# Editing a minibinder against a bacterial endonuclease

The target is a bacterial endonuclease, or possibly one domain of it.

Target sequence: MAAKAHETEIVKAVLDRYPRSYAQMLGIDLGKNTPAPLFQWLVCALLMSARISADKAQEAAKALFDAGWTTPDKMAATSWEERVKVLNENGYARYDESTARYLADTLDLLDKNYGGDLRRLRDDAGRSPSEERKRLKAFKGIGETGADIFFREVQRAWEEHYPFCDARAAKAAESLGLPADGESLAELAGGRQALPRLLTGLVRTDLDKAKDDILKAAA

Starting binder: DEEETEEELEERVFRRMDRLQRAFFRYYRRGGSENLRKARMYLYLMKNYARSYLEDDDDEEDEEEDESINSDVRRDIREFYEYLMREAEEALQ

The predicted pose of the binder on its target:
């Protein structure tokens, strides 16, 4: 019980410092399991898959959505040049041309195979986590890292993944003295709706080198 | 498949900047206000691209990026960028 109480204090400190997941910070409501938020989160997973900081990827994602490109149809109506310009101007210049192409490829595959609706990917995969991951990785630019980022948050709505803890989040949990398995972290976080916030906060603690601050706050 | 060397990185960056400058001249030579606006856009794209390699403090810290580039490569990129910009700016006079 003493170890559990300490773990609870560490989790509280993490959530006090990082109260929202990346999807929440961007206003992407994945809990409703509707097509537009799922598309928006796929775009974020793509941007976060490149060798660029999570903050710059978030800035770029916000810029794409602020331009009004919040659904597959709206983004498909844009030109490569328009997408390059937004990416270039918003922290993503190093990969602007390739990412603009990958977005078009993503839109084509999403339309062709799933009618613009990622819930069809889930259904076609028979709600199998491994088949969903395989199909997600068919999108250009989505590898294991992008899939991990996507499912970290989508488990809020796609319960067959819950409780999912990717390797990046697991490593961050271990560094803070927390358990690294999904079931233990889900219990500490308070359930399926809360787990993505904790996992995001753990990863951000590591990225910001805030471990000592968190541990001090938990004391 | 092979890990990119510093020379290969430099060549890739130079190719991109050169292509952007060529796009500038292509639209500049077509003439007219819309083409001039587009030409200026390509210089702006080149500026931001070069900045991603030349302003290393924010882009290179703690990321699993393609490691910070060495100072000789950064200098080469800066010199080529300044050369390309100077040519474009002279045309715009």

Every structure and outcome here comes from computer prediction, with nothing measured in a lab.

## Asparagine 48 to leucine

The binder's Asn48, on its second helix, rests against target Asn88 and hydrogen-bonds to it. Is leucine tolerated here?

No, predicted affinity falls, and no reliable bound arrangement emerges. Leucine is similar in size but lacks the amide, so the missing hydrogen bond is a likely cause.

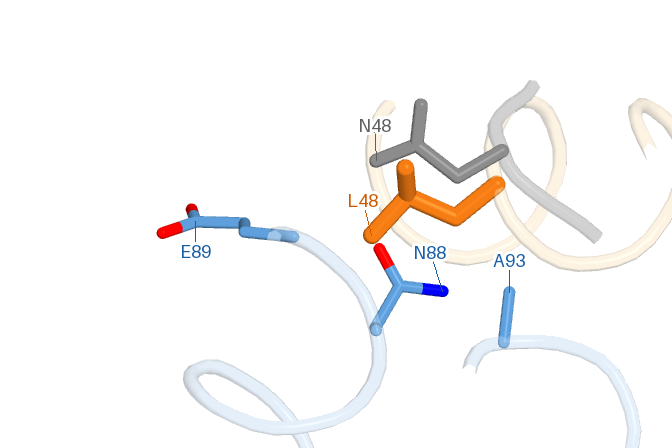
Asparagine 48 to leucine, overlaid on the earlier pose near target Asn88, Glu89 and Ala93, with the old side chain gray, the new orange and target residues blue. Each close-up shows one of several predicted models, with close polar atoms joined by dashes; the description keeps to bonds found in a majority of the models.

## Aspartate 62 to glutamate

The binder's loop residue Asp62 has no lasting target contact. Would glutamate bind better or worse?

Neither; the prediction is about the same. Glu62 only grazes target Lys209, apparently too lightly to matter, so the starting design remains the current lead.

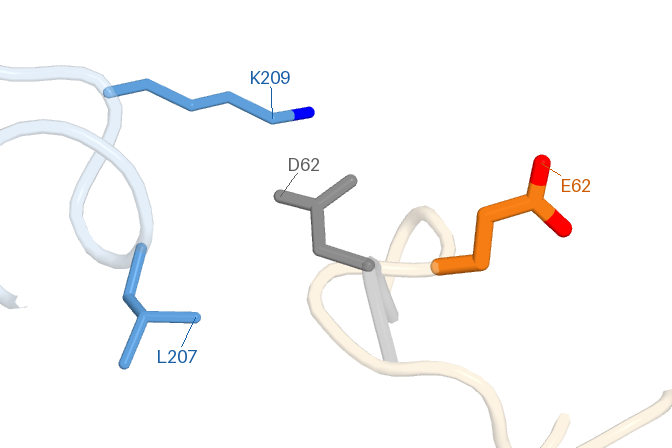
Aspartate 62 to glutamate, near target Leu207 and Lys209.

## Arginine 16 to lysine, aspartate 59 to glutamate

On the binder's first helix, Arg16 forms salt bridges with target Asp96 and Glu97, while its loop residue Asp59 holds no steady contact. Do lysine and glutamate, respectively, raise, lower or preserve binding?

They raise predicted binding, and this mutant becomes the current lead. Lys16 keeps the Asp96 bridge and lies against Glu97, while Glu59 stays unengaged. These contacts do not explain the gain, and neither edit can be credited alone.

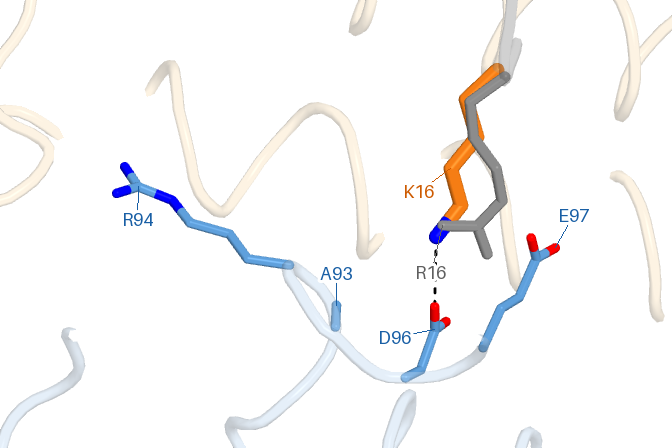
Arginine 16 to lysine, near target Ala93, Arg94, Asp96 and Glu97.

## Asparagine 48 to glutamine, glutamate 61 to tryptophan

The binder's Asn48 bonds to target Asn88, and its loop residue Glu61 has no regular partner. Can they become glutamine and tryptophan without losing affinity?

No, predicted affinity drops sharply, with no dependable pose. Glutamine's longer reach may misplace the amide, though the tryptophan could also be responsible.

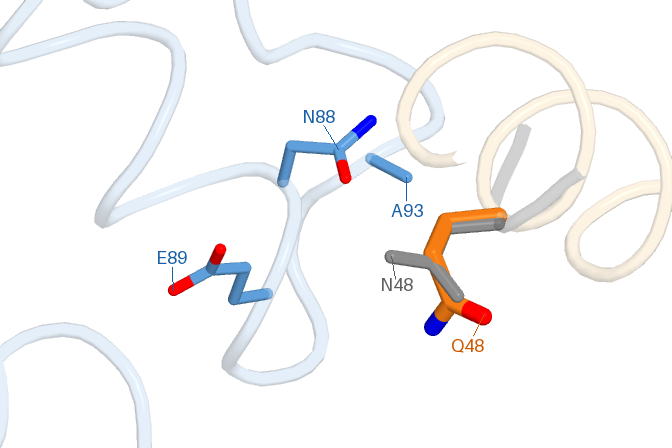
Asparagine 48 to glutamine, near target Asn88, Glu89 and Ala93.

## Asparagine 48 to proline

Would proline, replacing the binder's amide contact with target Asn88, bind better or worse than the current lead?

Far worse, by prediction, and the binder cannot be placed with confidence. Proline removes the amide and probably distorts the helix too.

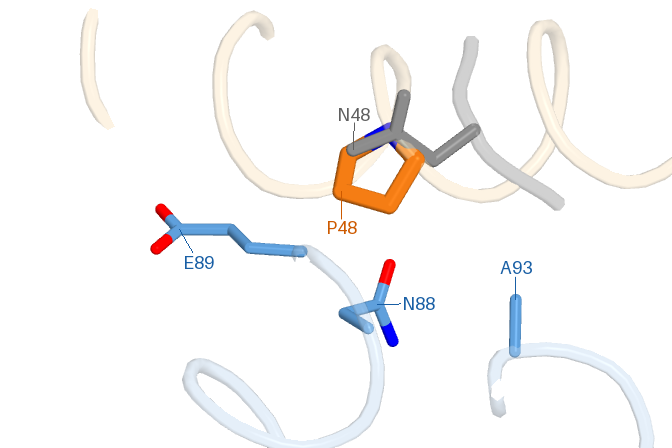
Asparagine 48 to proline, near target Asn88, Glu89 and Ala93.

## Serine 52 to tyrosine, tyrosine 53 to leucine

The binder's Ser52 and Tyr53, both on the second helix, press against target Arg94, with a backbone hydrogen bond at Ser52. What do tyrosine at 52 and leucine at 53 do to binding?

They greatly lower predicted binding and leave the pose uncertain. Crowding at 52, loss of the ring at 53, or both could be responsible.

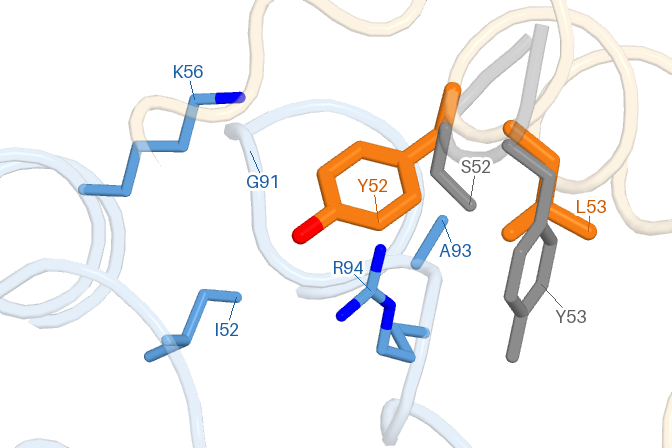
Serine 52 to tyrosine and tyrosine 53 to leucine, near target Ile52, Lys56, Gly91, Ala93 and Arg94.

## Serine 52 to tryptophan

Is tryptophan tolerated where the binder's Ser52 meets target Arg94?

No, the predicted loss is large, and no trustworthy pose results. With the binder's Tyr53 intact, this edit suffices on its own, suggesting little room beside Arg94.

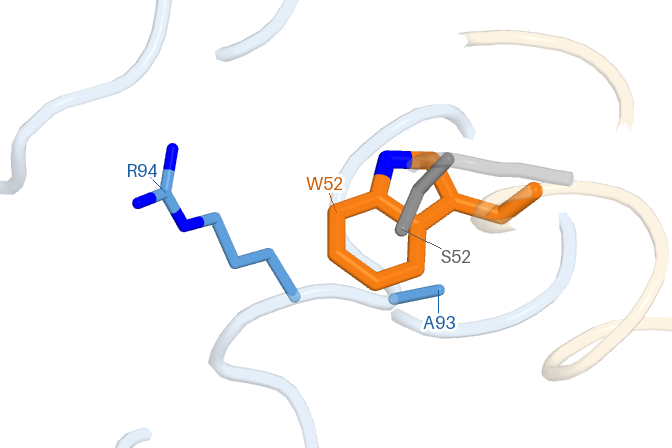
Serine 52 to tryptophan, near target Ala93 and Arg94.

## Lysine 16 to glutamate, glutamate 64 to aspartate

The binder's Lys16 pairs with target Asp96 and touches Glu97; its loop residue Glu64 lacks steady contacts. Would glutamate at 16 with aspartate at 64 bind better or worse?

Worse, as modelled. Glu16 sits near the like-charged Glu97, Asp64 remains free, and the binder shifts, its Arg37 gaining a salt bridge to target Glu81. Repulsion is plausible, although the edits are not separated.

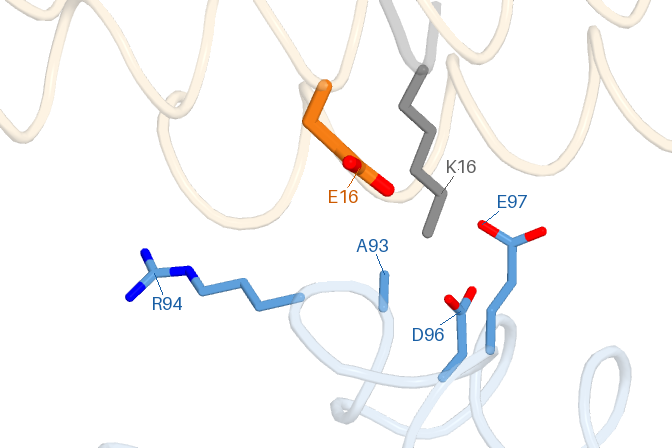
Lysine 16 to glutamate, near target Ala93, Arg94, Asp96 and Glu97.

## Leucine 45 to threonine

The binder's Leu45, on the second helix, nestles against target Val84 and Asn88, with a backbone hydrogen bond to the latter. Does threonine raise, lower or preserve binding?

It lowers predicted binding steeply, leaving no convincing pose. The shorter, more polar side chain probably cannot replace leucine's hydrophobic packing.

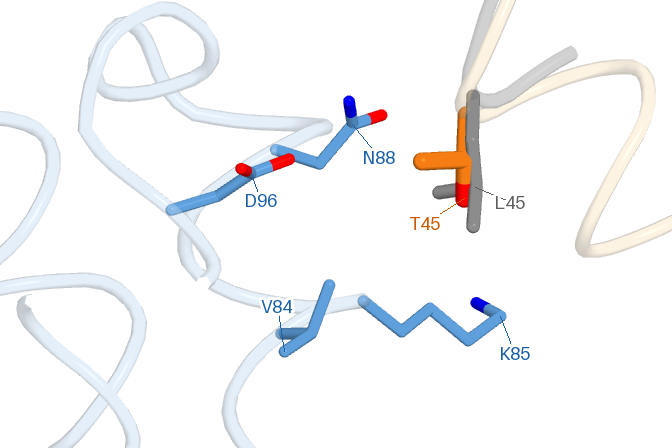
Leucine 45 to threonine, near target Val84, Lys85, Asn88 and Asp96.

## Serine 52 to threonine, glutamate 67 to arginine

The binder's Ser52 and loop residue Glu67 each make a backbone hydrogen bond with target Arg94. Are threonine and arginine tolerated in their places?

No, predicted affinity declines. The pose moves: Thr52 still bonds to Arg94 and also touches target Ala93, but Arg67 loses contact. Extra bulk at 52 or a positive charge near Arg94 could explain the decline.

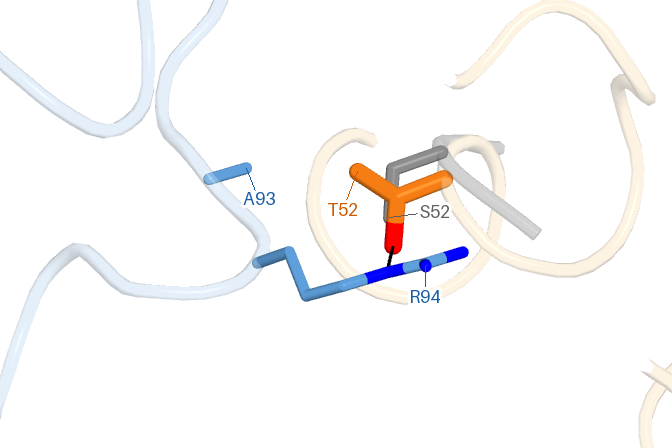
Serine 52 to threonine, near target Ala93 and Arg94.

## Lysine 38 to arginine

The binder's Lys38, on the second helix, forms a salt bridge with target Glu81. Would arginine bind better or worse?

Better, according to the prediction, making this mutant the current lead. Arg38 keeps the same bridge, and its broad guanidinium group may engage the carboxylate more favorably.

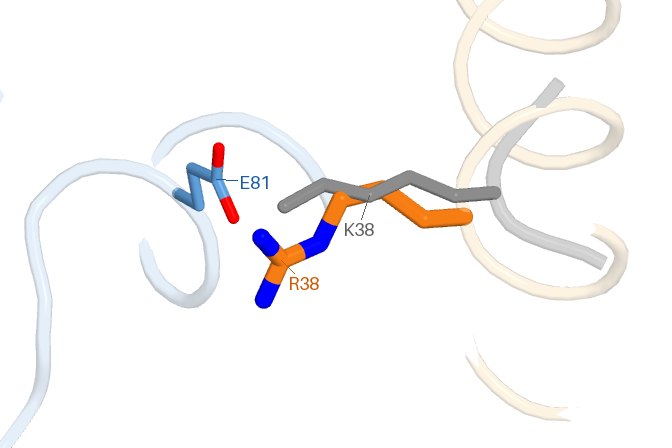
Lysine 38 to arginine, near target Glu81.

## Leucine 45 to aspartate

Consider aspartate where the binder's Leu45 covers target Val84 and Asn88. What happens to binding?

It is predicted to fall heavily, with no well-defined pose. Burying a charge against valine is probably costly, and leucine's packing is gone.

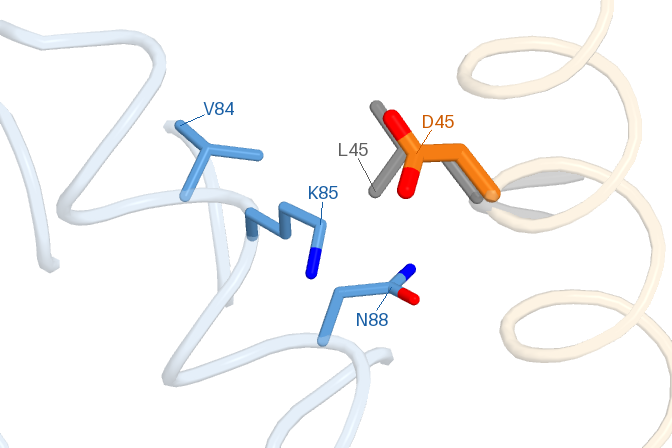
Leucine 45 to aspartate, overlaid on the earlier pose near target Val84, Lys85 and Asn88.

## Leucine 45 to tryptophan, tyrosine 49 to serine

The binder's Leu45 meets target Val84 and Asn88, and its Tyr49, one turn along, leans on target Arg94. Are tryptophan at 45 and serine at 49 tolerated?

No, predicted affinity is far lower, and the placement is unreliable. Tryptophan may overfill leucine's space while serine leaves Arg94 less covered, but their shares are unknown.

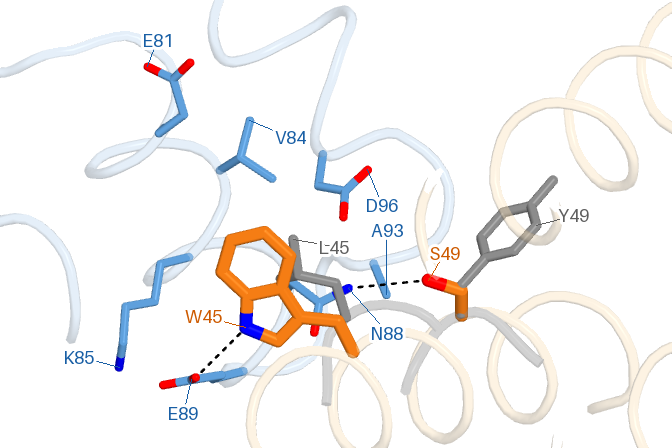
Leucine 45 to tryptophan and tyrosine 49 to serine, near target Glu81, Val84, Lys85, Asn88, Glu89, Ala93 and Asp96.

## Methionine 41 to leucine

The binder's Met41, on the second helix, lies against target Lys85. Would leucine bind better or worse?

Better, as computed, and this mutant takes over as the current lead. Leu41 touches target Glu81 as well as Lys85. The binder's Tyr44 gains contact with Lys85 and a hydrogen bond to target Glu89, though its Lys16 stops resting on target Glu97. The less flexible leucine may seat the helix more snugly.

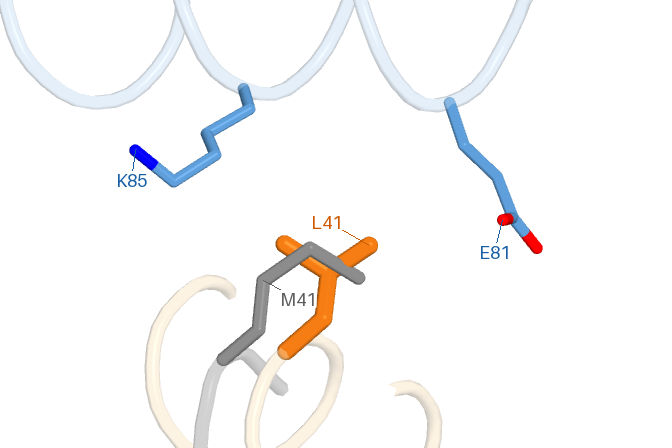
Methionine 41 to leucine, near target Glu81 and Lys85.

## Lysine 16 to histidine

The binder's Lys16 now bonds to the backbone of target Ala93 and pairs with Asp96. Does histidine raise, lower or preserve binding?

It lowers predicted binding substantially. His16 merely brushes target Glu97, and the binder shifts: its Arg37 gains a bridge to target Glu81 while its Tyr42 loses a hydrogen bond there. Histidine, shorter and mostly neutral, probably cannot sustain the Asp96 pairing.

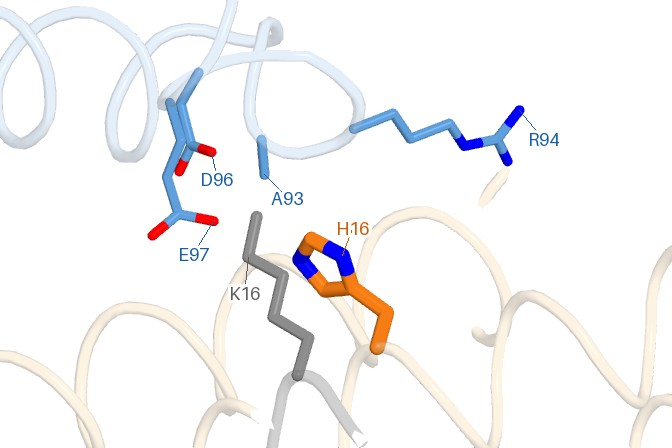
Lysine 16 to histidine, near target Ala93, Arg94, Asp96 and Glu97.

## Aspartate 62 to glycine, aspartate 66 to valine

In the binder's loop, Asp62 now touches target Lys209, and Asp66 skims target Ile52 and Ser53. Are glycine at 62 and valine at 66 tolerated?

Yes, predicted affinity even improves, and both edits are kept. Val66 sits against Ile52, while Gly62 lightly touches target Ile52, Ser53, Ala54, Arg168 and Leu207. The binder's Glu60 gains packing and a hydrogen bond with Ser53, and its Lys16 regains contact with target Glu97. Glycine's flexibility and valine's hydrophobicity may help the loop settle, though neither is tested alone.

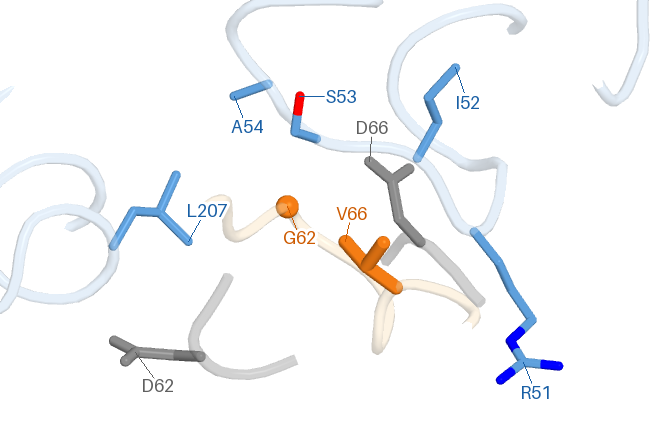
Aspartate 62 to glycine and aspartate 66 to valine, with the old binder overlaid on the new pose near target Arg51, Ile52, Ser53, Ala54 and Leu207.

## What this target wants

The best design carries Lys16, Arg38, Leu41, Glu59, Gly62 and Val66. It is predicted to bind far better than the start, with a confidently modelled interface.

Final binder: DEEETEEELEERVFRKMDRLQRAFFRYYRRGGSENLRRARLYLYLMKNYARSYLEDDDEEEGEEEVESINSDVRRDIREFYEYLMREAEEALQ

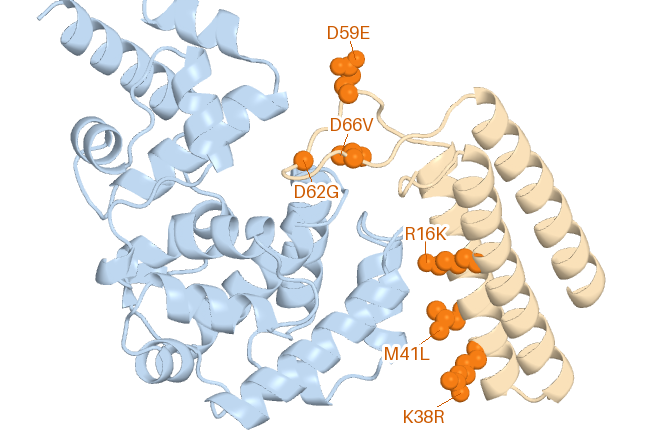
The final complex, with the target pale blue, the binder pale orange and side chains changed from the start as orange spheres.

The predictions favor a binder helix with Leu41 against target Lys85, Leu45 against target Val84 and Asn88, and Asn48 bonding to Asn88. A small Ser52, flanked by Tyr49 and Tyr53, suits target Arg94. Long, positive side chains suit the target's acids: the binder's Lys16 at Asp96, Arg19 at Glu97 and Arg38 at Glu81. Its Tyr42 and Tyr44 hydrogen-bond to target Glu81 and Glu89.

In the loop, the predictions favor Gly62 together with a hydrophobic Val66 against target Ile52. The binder's surrounding acids pair with target Lys56, Arg94, Arg152 and Lys209.

The models argue against polar or oversized residues at binder position 45, replacing Asn48, adding bulk at 52 and losing the positive charge at 16, although some of that evidence comes from paired edits.